# Nanobody variants against a polyhydroxyalkanoic acid system family protein

The surface covered by this nanobody is largely helical, with a neighboring patch of β-strand, and it mixes aromatic and aliphatic side chains with charged ones. It belongs to a polyhydroxyalkanoic acid system family protein from Burkholderiales, of which the sequence below may represent one domain.

Target sequence: MPVLHIRRSHALGLDRARELAARWTAEAEARFGMRCSPQPGEGADIVRFQRSGVQGELRVAADCFSLEARLGLVLGAFAPRIQAEIEANLDQLLAGEAGLPPATP

Starting nanobody (VHH) sequence: EVKLVESGGGLVQPGGSLRLSCAASGSGSFKFIMGWYRQTPGKQRDLVADITIFGDTNYGDSVKGRFTISRDNTKNTVYLQMNSLKPEDTAVYYCYGRRVMSPDYWGQGTQVTVSS

This is the structural model for those sequences.
Amino acid sequence: MPVLHIRRSHALGLDRARELAARWTAEAEARFGMRCSPQPGEGADIVRFQRSGVQGELRVAADCFSLEARLGLVLGAFAPRIQAEIEANLDQLLAGEAGLPPATP
Amino acid sequence: EVKLVESGGGLVQPGGSLRLSCAASGSGSFKFIMGWYRQTPGKQRDLVADITIFGDTNYGDSVKGRFTISRDNTKNTVYLQMNSLKPEDTAVYYCYGRRVMSPDYWGQGTQVTVSS
């Protein structure tokens, strides 16, 4: 069973990182049929996600995102392409934030 | 670069059928959502259908029950089977792909004309 491990450092701070994670999980629920279970923490949040064929978690911290996903047999055949697409998406999102000051409420 | 190549458009009589294909190639071409929009002259682009890598589908109201979208992840290709075509389905059909929370990637479009 393939497992994806994706980690990216950032300097967004926790509030901005939570905002991005919330938008990601909202689309995952709305468009991809995921059930997302956020578990806020003091220094980092864990968002568990699952649907038929996929389960995993997203760790949301002030200085990084860490994603771990387990793929069922059907999607596992495409694991390298799925990982590359998630990495490109995350890099694009973080690059869009790079020209802005750290988030201030 | 990502390249979307549409095929299968053309002229068809009312009540007829067409099957559109869109093949994606190039680095980063495996998109989580792929699908079709259409545009008639003087109007905005309208969603026709899209499909996720999981097979979940979304259809525009005017095409539900007549059009079927499908996807072959091995070939990185999306298909649109269009049945019971009507003159109001006449449009340029654009293939698109997207990541989560990212800009869409568009093909050049293929003309579908439904006329007697």

All structures and outcomes described here were computed from models of the interface, and none was measured. Residues are numbered sequentially along each chain, without an antibody numbering scheme. Mutations always refer to the binder. Each variant was built on the incumbent, the best design up to that point, and compared with it.

## 1. R99K

Binder Arg99, in CDR3, lay against target Glu85 and Asn89 and formed a salt bridge with the glutamate. With lysine in its place, predicted binding was essentially unchanged, and the starting design remained the incumbent. Lys99 kept both the salt bridge and the contact with Asn89, which suggested that either positively charged side chain could serve here.

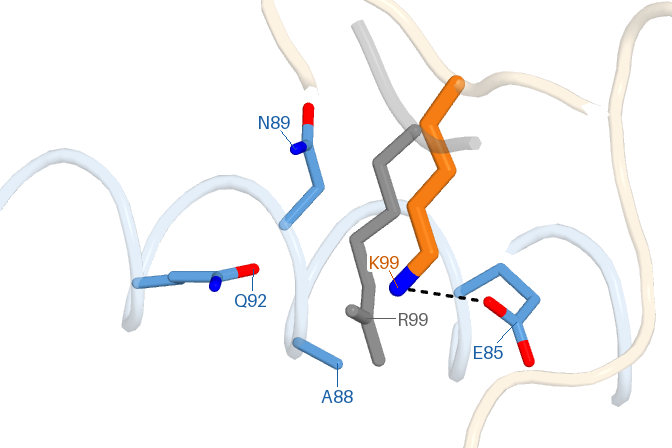
R99K near target Glu85, Asn89 and Gln92, with the old side chain in gray, the new one in orange and target residues in blue. Only one of the repeated predictions is pictured each time, with dashes for its possible hydrogen bonds; the description keeps to bonds found in a majority of the models.

## 2. F30E

In CDR1, binder Phe30 rested on target Arg81 and Ile82. The glutamate variant was far less likely to bind, by the model, and was discarded. No reliable binding arrangement emerged. Although a carboxylate might have paired with Arg81, it was probably a poor substitute for a ring covering Ile82, and the acidic target Glu85 was also nearby.

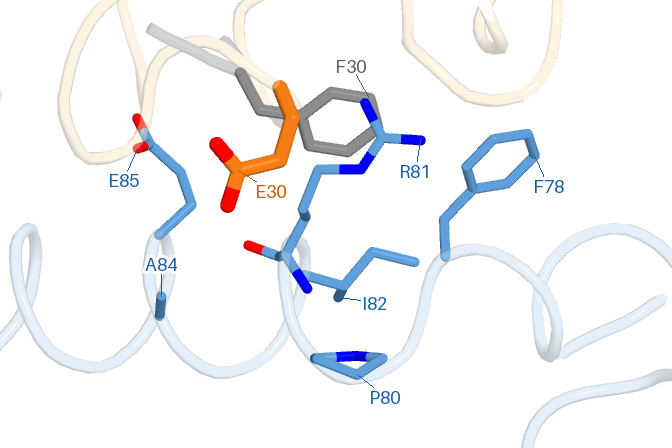
F30E, overlaid on the earlier design's pose, with target Arg81, Ile82 and Glu85.

## 3. D50M

Binder Asp50, in CDR2, formed a salt bridge with target Arg31. Replacing it with methionine made predicted binding much weaker, so the aspartate stayed. The model could not place this variant with confidence. Methionine has no charge to offer an arginine, and loss of the ion pair was the likeliest explanation.

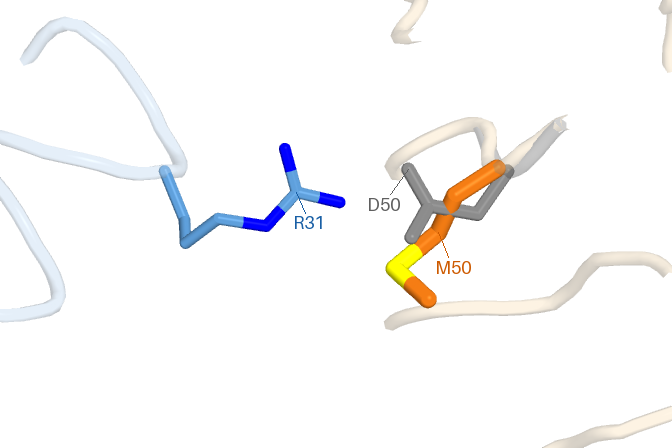
D50M, overlaid on the earlier design's pose, with target Arg31.

## 4. F32L

The ring of binder Phe32, in CDR1, touched the target's own Phe32 along with its Ile82, Glu85 and Ile86. The modelled interaction got stronger with leucine, and this variant became the incumbent.

Leu32 touched only target Phe32 and Glu85. Elsewhere, a backbone hydrogen bond from binder Asn73 to target Arg81 disappeared, as did the polar links from binder Arg98 and Met101 to target Glu27. These losses did not explain the gain, although a smaller hydrophobic side chain may have fitted the site with less strain.

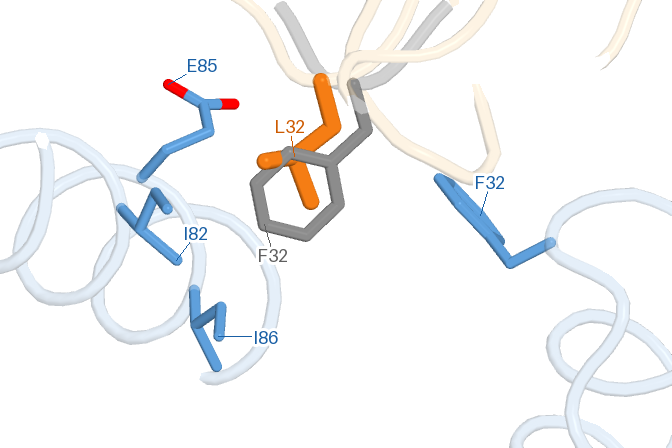
F32L among target Phe32, Ile82, Glu85 and Ile86.

## 5. L32K

Binder Leu32, now in contact with target Phe32 and Glu85, was changed to lysine. The variant ranked far lower than the incumbent and was set aside. Its position on the target was uncertain. Any attraction to Glu85 was presumably outweighed by the cost of putting a charge among the target's Phe32, Ile82 and Ile86.

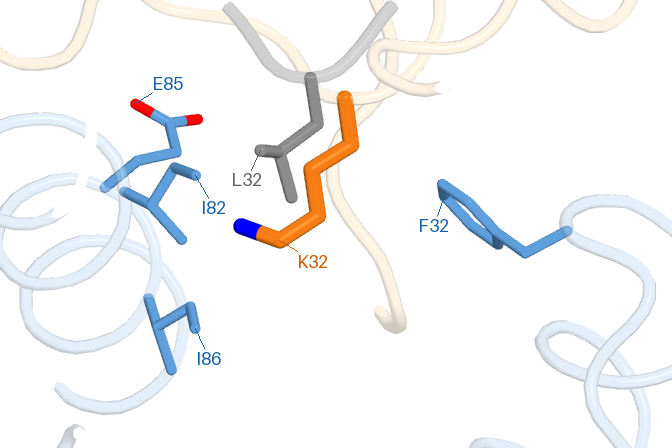
L32K among target Phe32, Ile82, Glu85 and Ile86.

## 6. L32D

The same leucine, lying against target Phe32 and Glu85, was next replaced by aspartate. Predicted binding was much weaker, and Leu32 was retained. Again, no dependable complex was obtained. Aspartate may have been repelled by Glu85, but the poor showing of both charges pointed more simply to a site that preferred a nonpolar side chain.

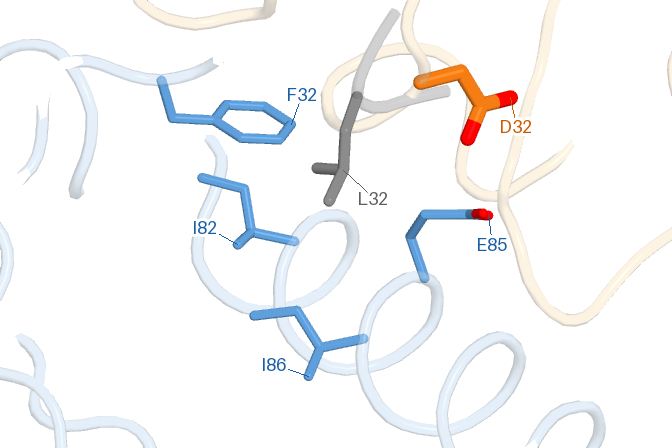
L32D, overlaid on the earlier design's pose, with target Phe32, Ile82, Glu85 and Ile86.

## 7. D50T+D56H+S102N

In CDR2, binder Asp50 and Asp56 formed salt bridges with target Arg31 and Arg51, respectively, while Ser102 in CDR3 was hydrogen bonded to target Gln92. With all three mutated, the modelled interaction got much weaker, and none of the changes was kept.

Thr50 made no consistent contact, His56 lay against target Phe32, and Asn102 only grazed Gln92. New contacts from binder Thr74 to target Phe78 and from binder Arg99 to target Ala88 did not compensate. Losing both salt bridges was a plausible cause, though the individual effects could not be separated.

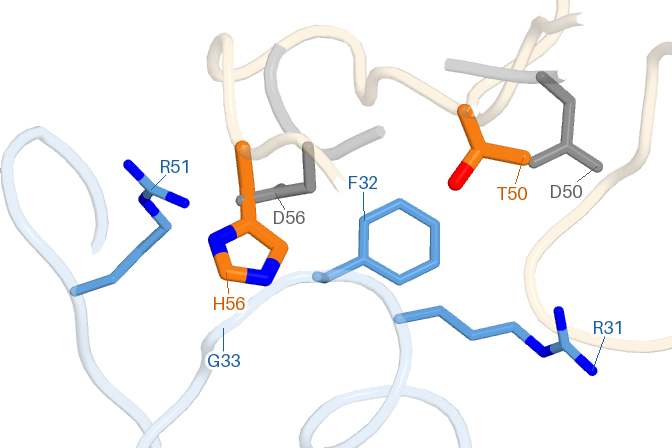
D50T and D56H near target Arg31, Phe32 and Arg51.

## 8. D56F

Binder Asp56, the salt-bridge partner of target Arg51, was mutated alone to phenylalanine. This variant ranked lower, leaving the incumbent in place. The new ring settled against target Arg31 and Phe32, but that packing was apparently worth less than the charge pair it replaced.

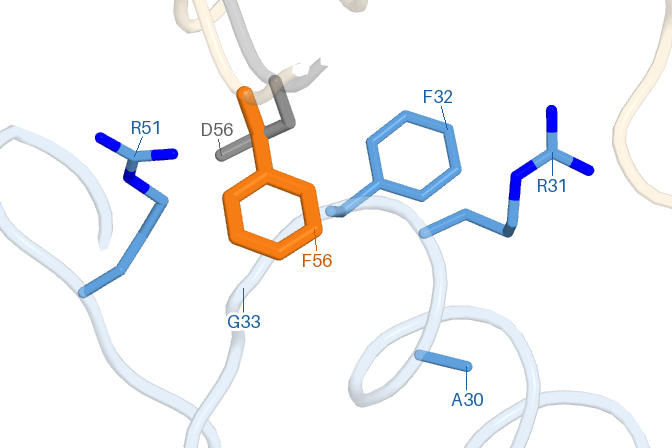
D56F near target Arg31, Phe32 and Arg51.

## 9. I53V

Binder Ile53, in CDR2, touched target Ile82. Shortening it to valine gave a design that was far less likely to bind, by the model, and isoleucine was kept. No well-defined placement was found. The effect was large for the removal of one carbon, perhaps because valine fell short of Ile82 or supported the loop less well.

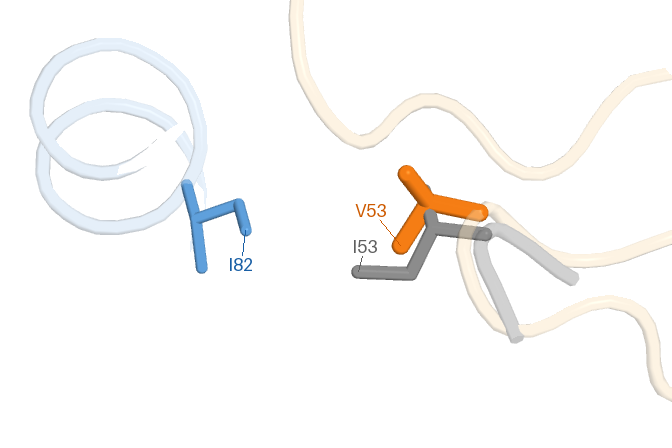
I53V, overlaid on the earlier design's pose, with target Ile82.

## 10. T52E

Binder Thr52, also in CDR2, sat against target Phe32. With glutamate there, predicted binding was much weaker, and the mutation was dropped. The model gave no trustworthy arrangement of the two chains. Despite the nearby target Arg31 and Arg51, a longer, charged side chain may have been hard to accommodate beside the aromatic ring.

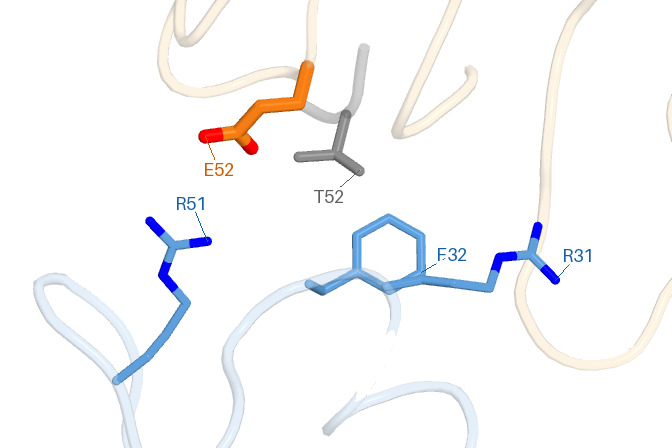
T52E near target Arg31, Phe32 and Arg51.

## 11. S102L

The hydroxyl-bearing Ser102 of the binder, which hydrogen bonded to target Gln92, was exchanged for leucine. Predicted binding was stronger, and the variant took over as incumbent.

Leu102 lay against target Gln92 and Leu93, plausibly extending nonpolar contact along that helix. Binder Arg99 left target Asn89 and hydrogen bonded to Gln92, which therefore still had a polar partner. Binder Asn73 also regained its backbone hydrogen bond to target Arg81.

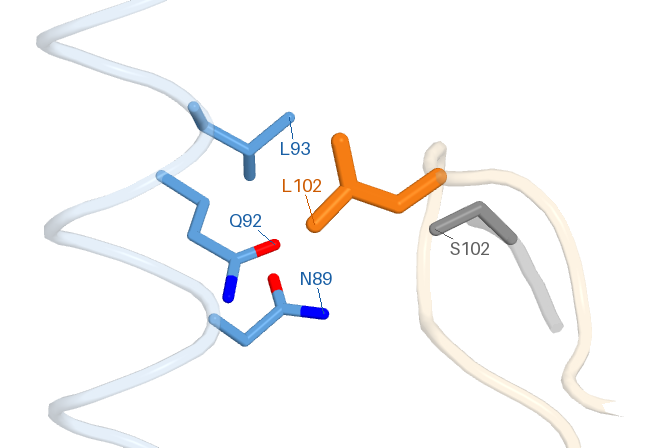
S102L beside target Asn89, Gln92 and Leu93.

## 12. F54V

Binder Phe54, in CDR2, reached across target Phe32, Met34, Arg51, Val54 and Leu75. The valine variant ranked far lower and was not carried forward.

Val54 of the binder touched only target Val74 and Leu75, and the nanobody shifted. Binder Leu32 lost target Glu85, and binder Ile33 lost target Arg31, while new contacts formed with target Phe78 and Phe32. Valine was probably too small to hold the loop in this broad, mostly hydrophobic site.

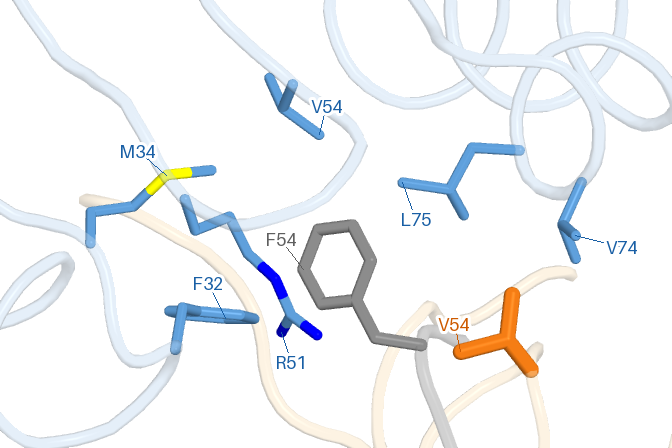
F54V among target Phe32, Met34, Arg51, Val54, Val74 and Leu75.

## 13. F54V+R98Q+L102W

Here the valine substitution at binder Phe54, whose ring spanned the site around target Arg51 and Leu75, was joined by two CDR3 mutations. Binder Arg98 lay against the like-charged target Arg31, and binder Leu102 touched target Gln92 and Leu93. The combination was far less likely to bind, by the model, and the incumbent stood.

No credible complex was predicted. Since F54V had been very damaging alone, it could have accounted for the result, leaving the effects of Gln98 and Trp102 unknown.

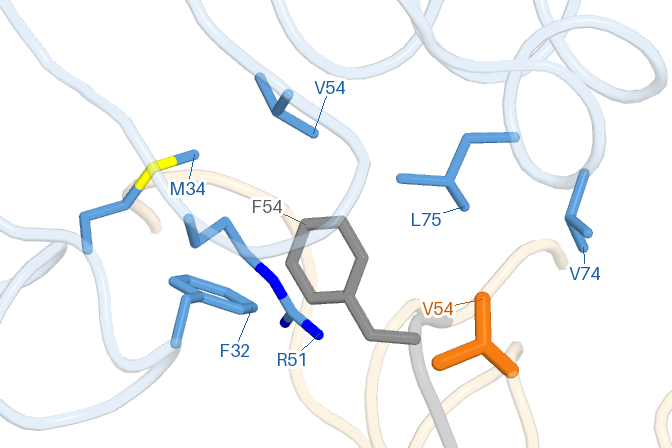
F54V from the triple variant, with target Phe32, Met34, Arg51, Val54 and Leu75.

## 14. F30P+L32F+L102Y

Binder Phe30 covered target Arg81 and Ile82, binder Leu32 met target Phe32 and Glu85, and binder Leu102 met target Gln92 and Leu93. When all three were replaced, the modelled interaction got much weaker, and the variant was discarded.

The nanobody could not be positioned reliably. Phenylalanine at position 32 had been tolerated in the starting design, though it ranked below leucine. Proline, which removed a ring and would constrain the CDR1 backbone, was a reasonable suspect, but Tyr102 could also have contributed.

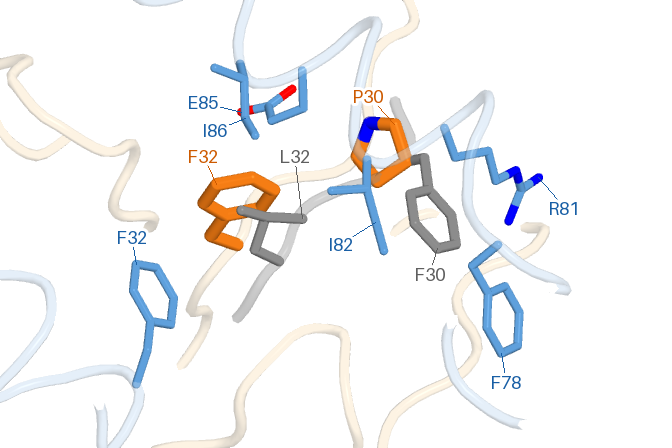
F30P and L32F with target Phe32, Phe78, Arg81, Ile82, Glu85 and Ile86.

## 15. T52N

In the incumbent, binder Thr52 made only glancing contact with target Arg31. Asparagine at this position made predicted binding stronger, giving a new incumbent. Asn52 hydrogen bonded to the backbone of Arg31 and rested on target Phe32. Its neutral amide, shorter than glutamate and able to donate a hydrogen bond, probably suited the backbone in a way the carboxylate could not.

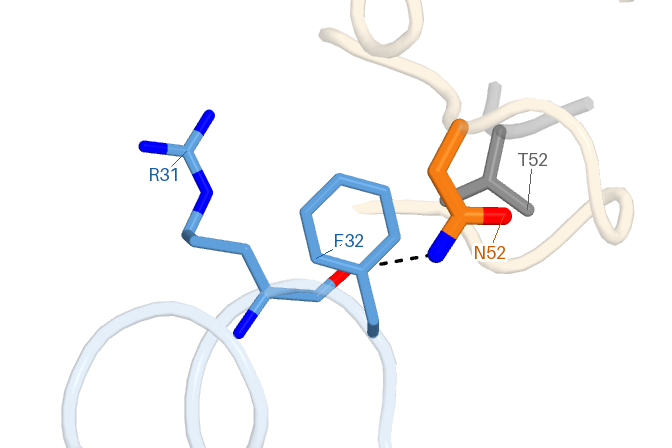
T52N beside target Arg31 and Phe32.

## 16. F54I+N58R+V100Q

Binder Phe54 contacted target Phe32, Met34, Arg51, Val54 and Leu75, whereas Asn58, in CDR2, had no regular partner. Binder Val100, in CDR3, touched target Glu27 and made a backbone hydrogen bond with target Asn89. The triple variant ranked higher and became the incumbent.

Gln100 preserved that backbone bond, added a hydrogen bond to Glu27, and lay against target Trp24, Glu27 and Asn89. Ile54 retained only target Arg51 and Leu75, and Arg58 brought a like charge close to target Arg31. Elsewhere, binder Phe30 picked up contact with target Ile82, while binder Arg98 stopped packing against Arg31 and binder Leu102 left Asn89. The glutamine's added contacts offered a plausible explanation, but no mutation was tested alone, so none could be credited.

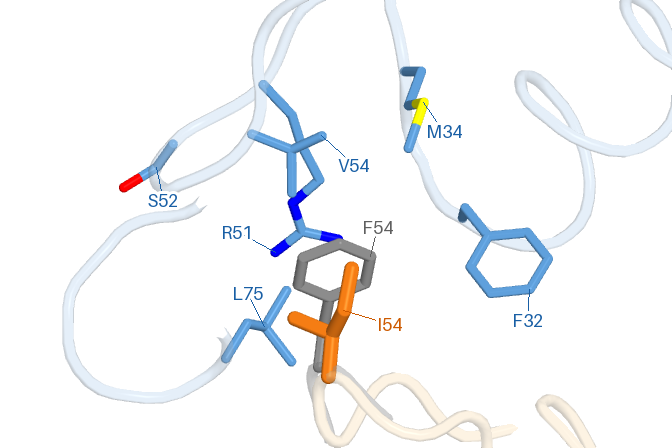
F54I among target Phe32, Met34, Arg51, Val54 and Leu75.

## The resulting design

The best design overall was variant 16, carrying F32L+T52N+F54I+N58R+V100Q+S102L. It ranked far higher than the starting nanobody, and its interface was predicted with confidence.

Final sequence: EVKLVESGGGLVQPGGSLRLSCAASGSGSFKLIMGWYRQTPGKQRDLVADINIIGDTRYGDSVKGRFTISRDNTKNTVYLQMNSLKPEDTAVYYCYGRRQMLPDYWGQGTQVTVSS

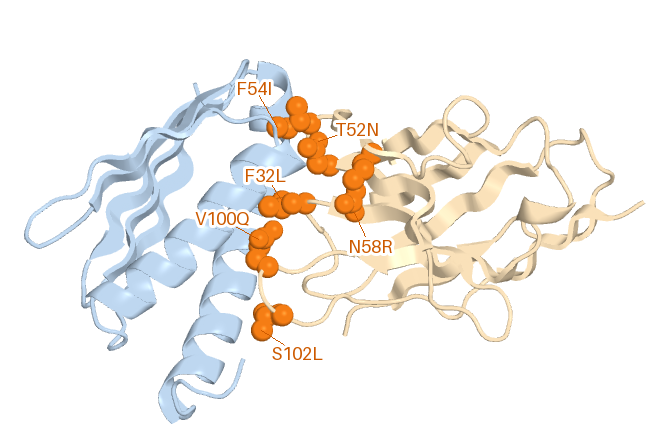
The final complex, with the target in pale blue, the binder in pale orange and the side chains that differ from the start as orange spheres.

## What the predictions favored

The models favored nonpolar cover over target Phe32, Leu75 and Ile82, supplied by binder Phe30, Leu32, Ile33 and Ile53. At binder position 54, phenylalanine served, as did isoleucine alongside two other mutations. Around this core, they favored acidic side chains at binder positions 50 and 56, facing target Arg31 and Arg51, and a short neutral amide at position 52 to meet the Arg31 backbone.

In CDR3, leucine was preferred to serine at position 102, beside target Gln92, and position 99 accepted arginine or lysine in the starting design. The final interface also included binder Gln100 and Met101 against the region around target Trp24, and salt bridges from binder Lys31 to target Glu85 and from binder Arg98 to target Glu27, although these were not tested individually.

The predictions argued against a charge of either sign at binder position 32, glutamate at 30 or 52, loss of either CDR2 salt bridge, and shrinking position 53 or 54 to valine.